Side-chain choices for a nanobody against a bacterial ATP-binding protein

The starting design is a nanobody that sits across helices and adjoining loops of its target, an ATP-binding protein from Pseudomonadota (possibly a single domain of it). All structures and binding outcomes here are computed, and none has been measured.

Target sequence: MNIQIADITLHIDESLDAENRARIETAIRAVDGVVSVHAQTDRPHLMIVGYNPEKTSSAAILEAATAQGIHAELIGL

Starting nanobody: EVQLVESGGGLVQAGGSLGLSCSASGLTSSYISMGWYRQAPGKQREFVARIFSGLPPYYADTVKGRFTISRDNAKNTVYLQMNSLKPEDTAVYYCSSLTRSGRSYWGQGTLVTVSS

This is the structural model for those sequences.
């Protein structure tokens, strides 16, 4: 059985240093159903999140990020 | 159902200290992080501090160096030690938690009043 994986992109308003980026990534990865979090050094305001939509949602992923005290929004694929 | 209960609020003079605690109950899943927000009258709720496993705590710039967040994982309790309090710190302080389902929970709040 193939697992369906959806991708979304988070845009983070703040300019995060490495410690705060790691904090956000850790919070997102801890959500059940998230399979990957990817941030490129040349796109520091973006995080690409892969997730299993049967286990979680884009709204839950956004909340995991914003609960850390930063401002973020989803942008589509 | 998860319930968060804040305690420790009250009246304190400027320059003083106050400790808040937040206990979580009814939880069937692990928290990723717990933290504090505050809302002063007529203002938007603002972030204060958050703590989660394996990383240093994060603080809003306005409280950094004065407030310390700590966590007792065995008790599912988070604490906020507030030192060098200012009248601007007057607010209702809310405890918040993030669970592995990606859902945030909030307490009902505890009032902190800092008089000059």
């Amino acid at each position: 059985m193939n697992i369906q994986i959806a991708d979304i992109t988070l845009h983070i308003d703040e300019s995060l240093d490495a410690e705060n980026r790691a904090r956000i990534e850790t919070a997102i990865r801890a959500v059940d159903g998230v399979v990957s979090v990817h941030a490129q050094t040349d796109r520091p305001h973006l995080m690409i999140v892969g997730y299993n939509p049967e286990k979680t949602s884009s709204a839950a992923i956004l909340e995991a990020a914003t609960a850390q005290g930063i401002h973020a929004e989803l942008i589509g694929l | 159902e998860v319930q968060l209960v804040e305690s420790g609020g009250g009246l304190v003079q400027a320059g003083g200290s106050l400790g808040l605690s937040c206990s979580a109950s009814g939880l069937t899943s692990s928290y990723i992080s717990m933290g504090w927000y505050r809302q002063a009258p007529g203002k938007q709720r603002e972030f204060v501090a958050r703590i989660f496993s394996g990383l240093p705590p994060y603080y809003a710039d306005t409280v950094k160096g004065r407030f310390t967040i700590s966590r007792d994982n065995a008790k599912n309790t988070v604490y906020l030690q507030m030192n060098s309090l200012k009248p601007e710190d007057t607010a209702v302080y809310y405890c918040s938690s993030l669970t592995r389902s990606g859902r945030s929970y909030w307490g009902q709040g505890t009032l902190v009043t800092v008089s000059s």

Numbering runs sequentially along each chain, and residues are the nanobody's unless marked as the target's. CDR2 gathers around target Arg23 and Gln68. In CDR1, Ile32 rests on target Ala27 and Ala30, while Ser33 hydrogen-bonds to target Gln68. CDR3 reaches target Asp32 and the helix bearing Glu63, Ala64 and Ala67, with framework residues Tyr37 and Phe47 meeting the target nearby. This is our first working design.

1. Ile32 lies against target Ala27 and Ala30, and Tyr58 against target Asn20 and Arg23. Does Ile32Met + Tyr58Trp leave predicted binding unchanged? Result: No, it drops sharply, and no reliable pose emerges. Either the longer methionine or the broader tryptophan may fit poorly, but we cannot separate their effects.

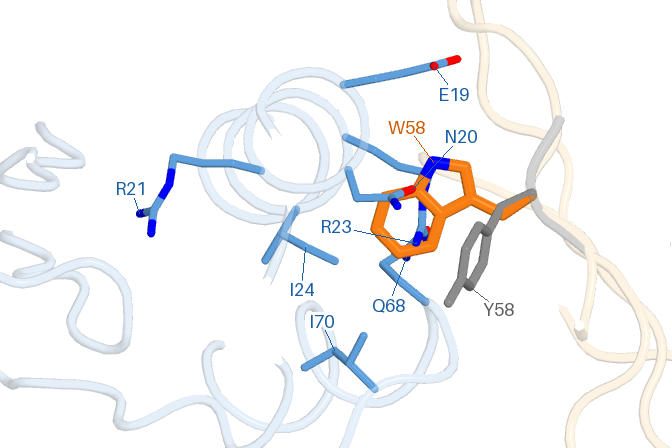
Tyr58Trp is overlaid on the earlier pose, with the old side chain gray, the new one orange, and target residues, including Asn20 and Arg23, blue. Each close-up shows one of several predicted models, with close polar atoms joined by dashes; a bond that most other predictions lack is treated as absent in the text.

2. The ring of Phe52, in CDR2, touches target Arg23 and Gln68. Rank Phe52Gln against the working design: which is predicted to bind more strongly? Result: The working design, by far. The variant cannot be placed with confidence, which suggests that a polar amide is a poor replacement for the ring's nonpolar surface.

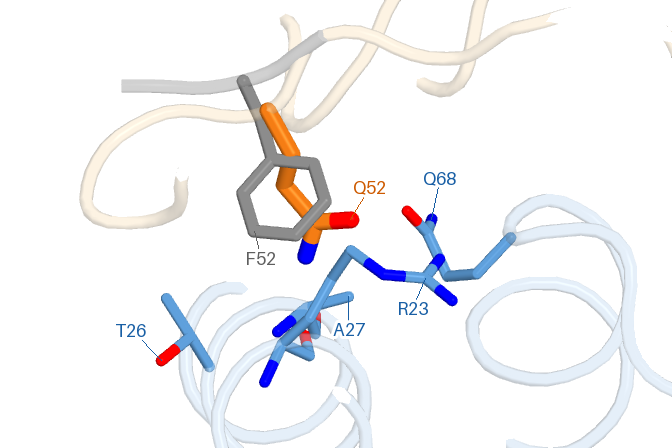
Phe52Gln is overlaid on the earlier pose beside target Arg23 and Gln68.

3. Arg50 touches target Ala67 and Gln68 and hydrogen-bonds to that alanine's backbone, while Phe52 meets target Arg23 and Gln68. Does Arg50His + Phe52Leu represent an improvement in predicted binding? Result: Yes, and it becomes the working design. His50 contacts and hydrogen-bonds to target Arg23 and Gln68, and Leu52 settles against target Arg23, Thr26 and Ala27, although Pro56 leaves target Glu19. Less bulk, or less positive charge near the target's arginine, may help, but neither substitution can take the credit alone.

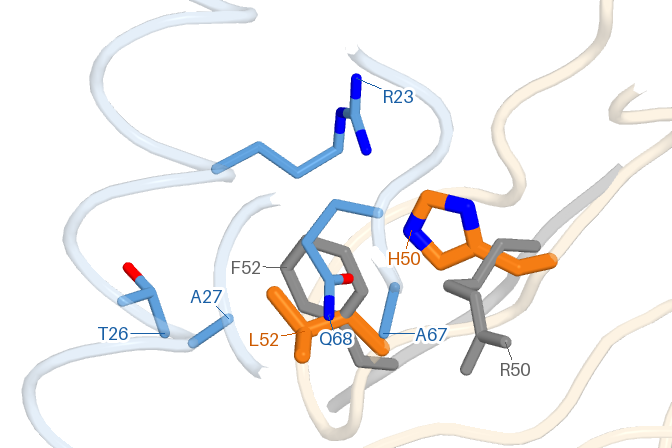
Arg50His + Phe52Leu appears with target Arg23, Thr26, Ala27, Ala67 and Gln68.

4. Further along CDR2, Leu55 now leans on target Arg23 and Thr26. Assuming Leu55Tyr were built, would we expect it to beat the working design at binding? Result: Most likely, yes, and we carry it forward. Tyr55 keeps those contacts, reaches target Ala22, and hydrogen-bonds to that residue's backbone and to target Thr26. A ring tipped with a hydroxyl probably suits this partly polar helix face. Elsewhere, Pro56 regains target Glu19 and Tyr58 adds target Gly69 and Ile70, while His50 stops resting on target Arg23 and Leu52 on target Ala27.

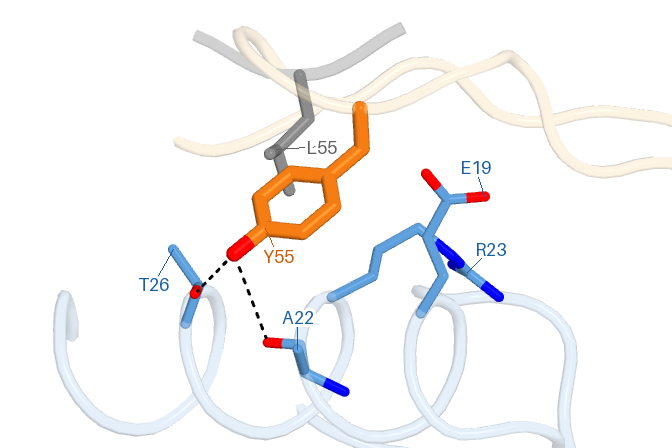
Leu55Tyr appears with target Glu19, Ala22, Arg23 and Thr26.

5. Ser33 hydrogen-bonds to target Gln68, which His50 also touches. Does Ser33Gln + His50Gln leave modelled binding unchanged? Result: No, it falls steeply, with no dependable pose. Glutamines can hydrogen-bond, but these long side chains may crowd each other around the same partner. Either could be responsible.

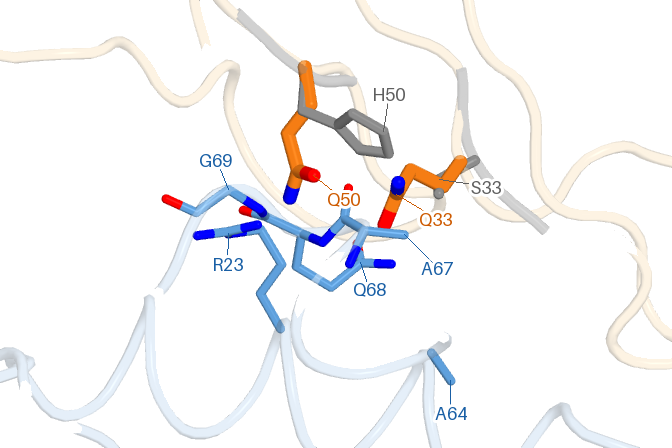
Ser33Gln + His50Gln is laid onto the earlier pose near target Ala67 and Gln68.

6. Leu52 contacts target Arg23 and Thr26. Rank Leu52Ile against the working design: which has the stronger predicted binding? Result: The working design, by a wide margin. The variant has no trustworthy placement. Isoleucine matches leucine in size and greasiness but branches nearer the backbone, so shape probably matters here.

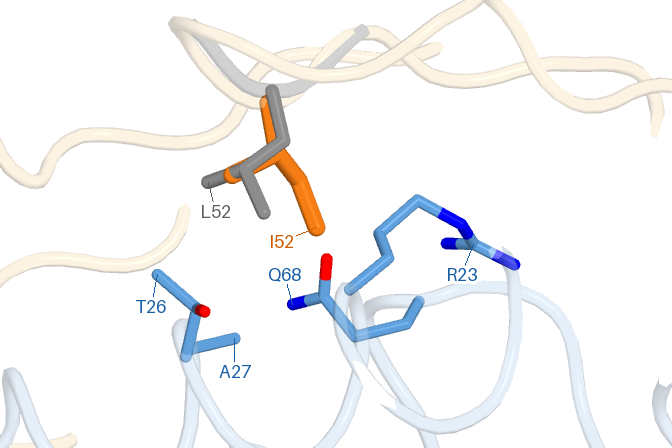
Leu52Ile is overlaid on the earlier pose beside target Arg23 and Thr26.

7. In CDR3, Arg100 lies against target Asp32, forming a salt bridge and a backbone-to-backbone hydrogen bond, and also bonds to the backbone of target Ala30. Does Arg100Ala improve computed binding? Result: No, it is a large regression, and the pose becomes uncertain. Alanine retains the backbone groups, so losing arginine's charge and reach is the likely cause.

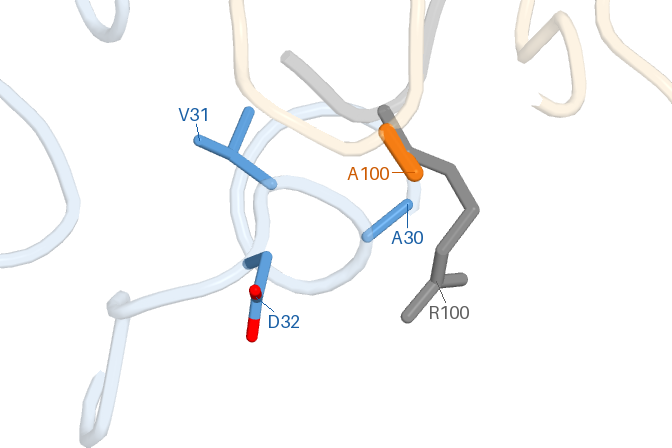
Arg100Ala appears with target Ala30, Val31 and Asp32.

8. Return to Leu52, seated on target Arg23 and Thr26. If Leu52Thr were built, would it outdo the working design? Result: Probably not; its predicted binding falls far short, without a convincing pose. Threonine branches early, as isoleucine does, and is smaller and more polar than leucine, all of which may spoil the fit.

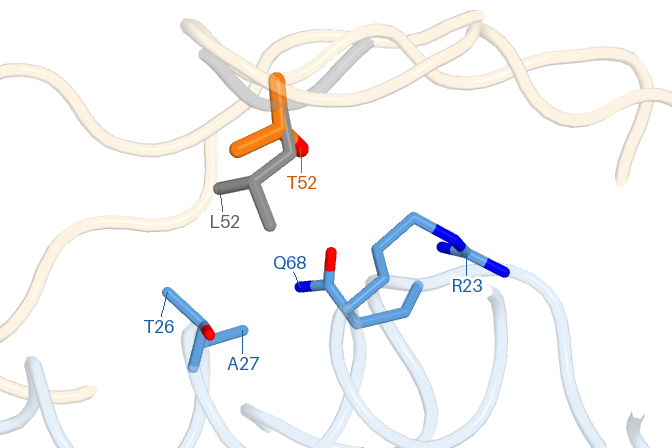
Leu52Thr is laid onto the earlier pose near target Arg23 and Thr26.

9. Tyr58 spans target Asn20, Arg23, Gly69 and Ile70, while Leu52 meets target Arg23 and Thr26. Does Leu52Ile + Tyr58Arg leave predicted binding unchanged? Result: No, it goes far down, and the arrangement is unresolved. Arg58 might repel target Arg23, but Leu52Ile already does badly alone, so we learn only that the arginine fails to rescue it.

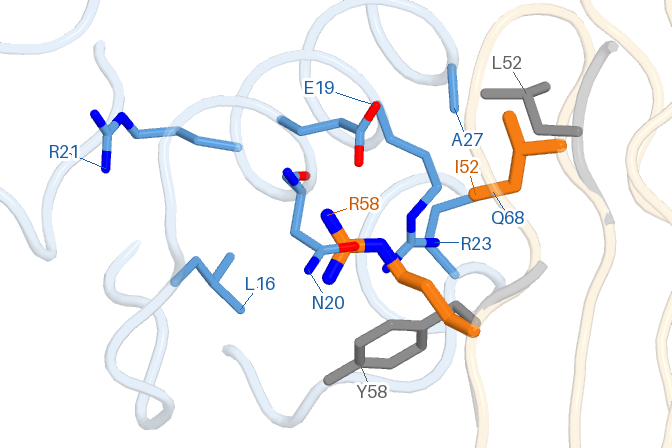
Leu52Ile + Tyr58Arg is overlaid on the earlier pose near target Glu19, Asn20 and Arg23.

10. Leu52 reaches target Arg23 and Thr26 with a branched side chain, where alanine has a methyl group. Rank Leu52Ala against the working design: which should bind more strongly? Result: The working design is predicted to be far stronger, and the variant finds no clear pose. Alanine is probably too short to reach the helix.

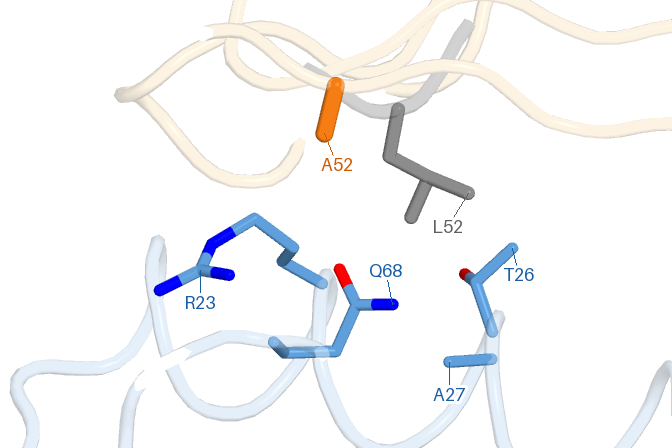
Leu52Ala appears with target Arg23, Thr26, Ala27 and Gln68.

11. Leu52 touches target Thr26 and the positively charged target Arg23. Does Leu52Glu, which brings a negative charge, improve predicted binding? Result: No, it is a severe regression, with no reliable pose to show a salt bridge. This position probably needs nonpolar contact, and stripping water from a carboxylate may cost more than charge pairing returns.

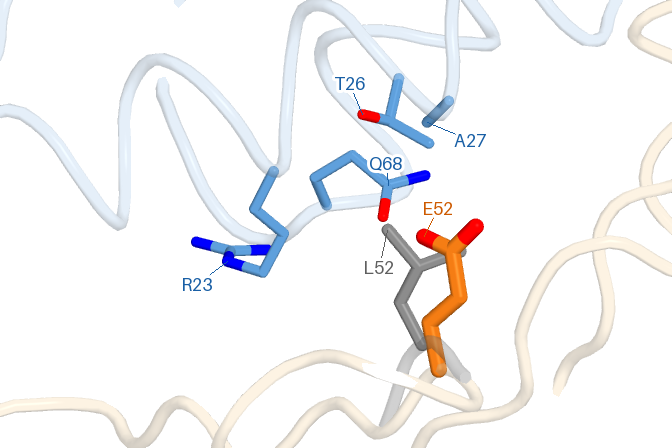
Leu52Glu is laid onto the earlier pose beside target Arg23 and Thr26.

12. His50 rests against target Gln68. Assuming His50Val were built, would it beat the working design at binding? Result: Most likely, yes; the predicted gain is large, and this becomes the working design. Val50 still touches target Gln68, while Leu52 trades target Thr26 for Ala27. A compact nonpolar residue may let CDR2 seat better, though these modest contact changes do not explain the size of the gain.

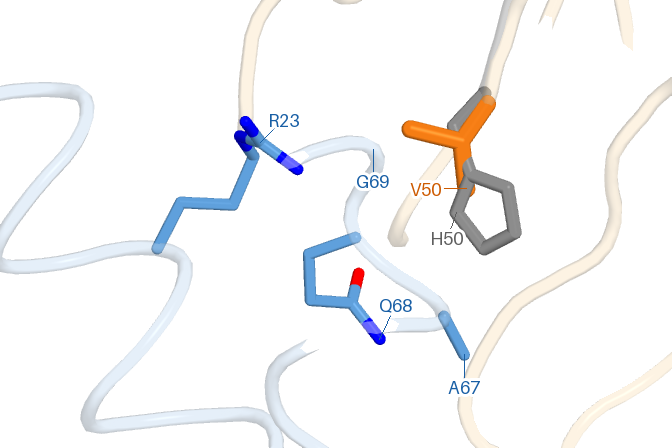
His50Val appears with target Arg23, Ala67, Gln68 and Gly69.

13. Tyr55 covers target Ala22, Arg23 and Thr26, hydrogen-bonding to the threonine. Does Tyr55Arg leave computed binding unchanged? Result: No, it drops greatly. The pose shifts, and Arg55 forms a salt bridge with target Glu19 in place of the ring's contacts. Leu52 also loses target Arg23, and Tyr58 loses target Gly69. The new charge pair apparently cannot repay the lost packing.

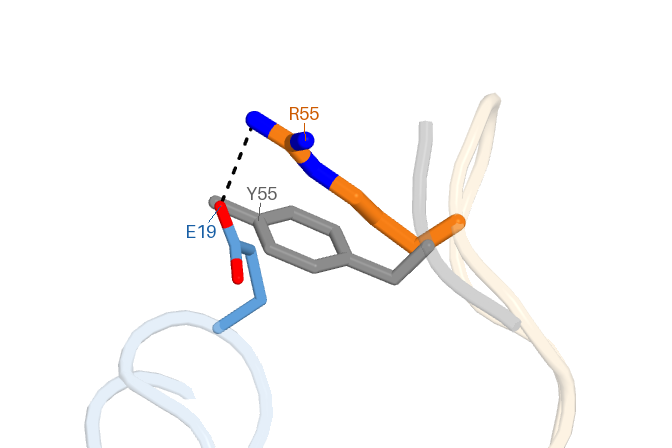
Tyr55Arg appears with target Glu19, the earlier nanobody laid onto the variant's pose.

14. Leu98, in CDR3, lies on target Glu63, Ala64 and Ala67. Rank Leu98Asp against the working design: which is modelled to bind more strongly? Result: The working design, by a long way. The variant's placement is uncertain. Aspartate probably suffers both from covering the alanines poorly and from bringing negative charge near the glutamate.

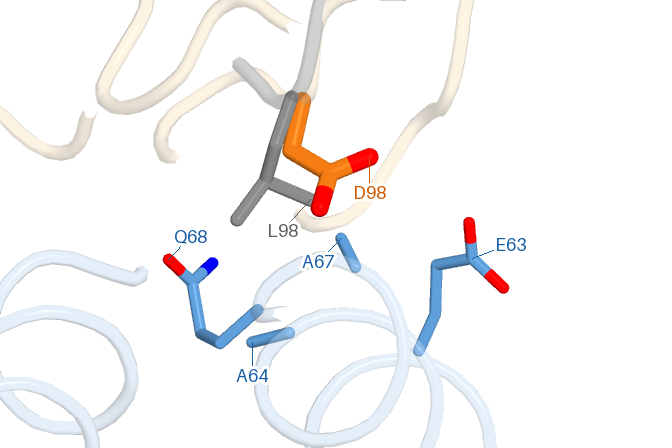
Leu98Asp is overlaid on the earlier pose beside target Glu63, Ala64 and Ala67.

15. Val50 contacts target Gln68. Does Val50Arg, which restores the starting residue, improve predicted binding? Result: No, it is a major regression, leaving no credible pose. The starting design accommodates arginine, but alongside Leu52 and Tyr55 its length and charge may be harder to house near target Arg23.

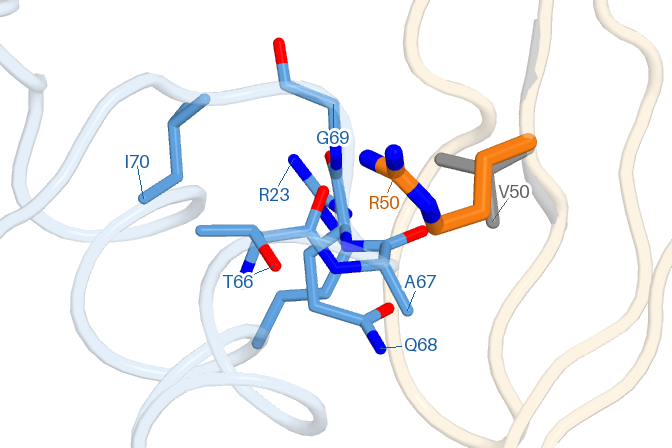
Val50Arg is laid onto the earlier pose near target Arg23, Ala67 and Gln68.

16. Tyr58 lies across target Asn20, Arg23, Gly69 and Ile70, whereas Gly102 in CDR3 only grazes target Val31, Ala60 and Glu63. If Tyr58Gly + Gly102His were built, would it surpass the working design? Result: Probably not; binding is expected to be much weaker, and no pose is dependable. Removing the ring plausibly sacrifices broad contact, but histidine could also crowd CDR3, so the blame stays unassigned.

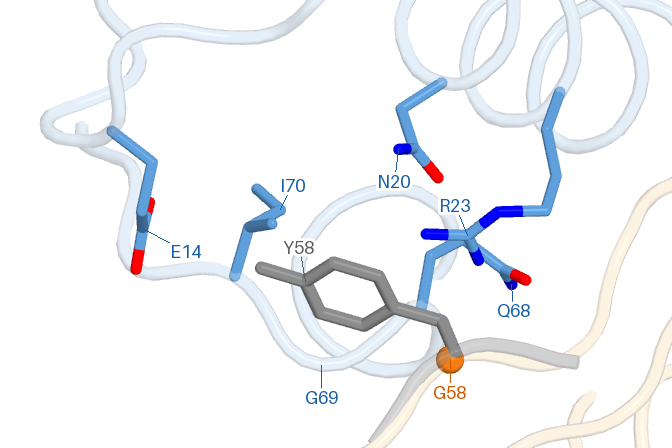
Tyr58Gly is overlaid on the earlier pose with target Asn20, Arg23, Gly69 and Ile70.

17. Ser33, in CDR1, hydrogen-bonds to target Gln68. Does Ser33Phe leave predicted binding unchanged? Result: No, it falls a long way. Phe33 touches target Ala27, Ala67 and Gln68 but lacks the hydrogen bond. Tyr37 gains a bond to the backbone of target Ala67 and Phe47 reaches target Gln68, while Leu98 loses target Ala67. The added contacts probably cannot make up for replacing a small polar partner with a bulky ring.

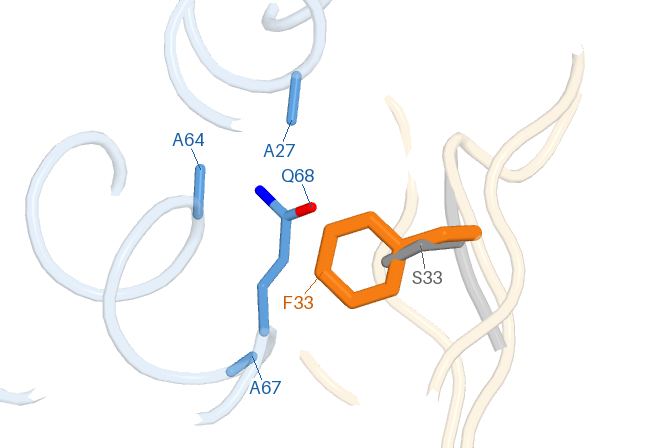
Ser33Phe appears with target Ala27, Ala64, Ala67 and Gln68.

The best design overall is variant 12, which differs from the start by Arg50Val + Phe52Leu + Leu55Tyr. It is predicted to bind far better than the starting nanobody, with a confidently modelled interface.

Final sequence: EVQLVESGGGLVQAGGSLGLSCSASGLTSSYISMGWYRQAPGKQREFVAVILSGYPPYYADTVKGRFTISRDNAKNTVYLQMNSLKPEDTAVYYCSSLTRSGRSYWGQGTLVTVSS

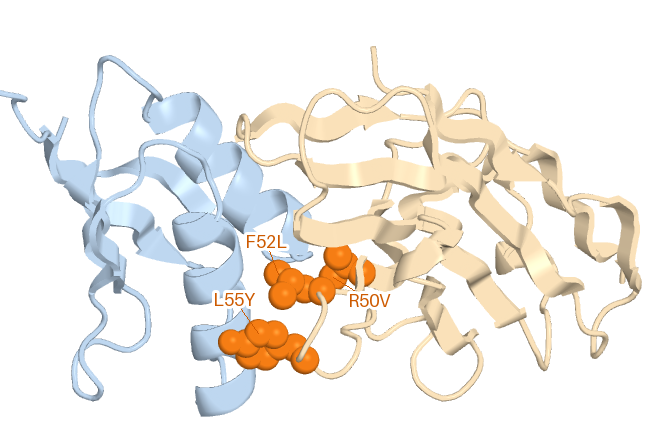
The whole final complex shows the target in pale blue and the nanobody in pale orange, with side chains that differ from the start as orange spheres.

So what does this target want from a binder? The predictions favor a closely fitting, uncharged CDR2 surface around target Arg23 and Gln68. That means a compact valine at 50, leucine's particular nonpolar shape at 52, and a tyrosine at 55 that both covers the helix and hydrogen-bonds to target Thr26. They also favor keeping the small, polar Ser33 beside target Gln68, the nonpolar Leu98 over target Ala64 and Ala67, and the positive Arg100 at target Asp32. Ile32 and Tyr58 supply broad modelled contact, although neither is varied alone.

The predictions disfavor short, polar or early-branching side chains at 52, a bulky ring at 33, an acid at 98, and arginine at 50 or 55. They also caution against giving up good packing merely because an opposite charge lies nearby.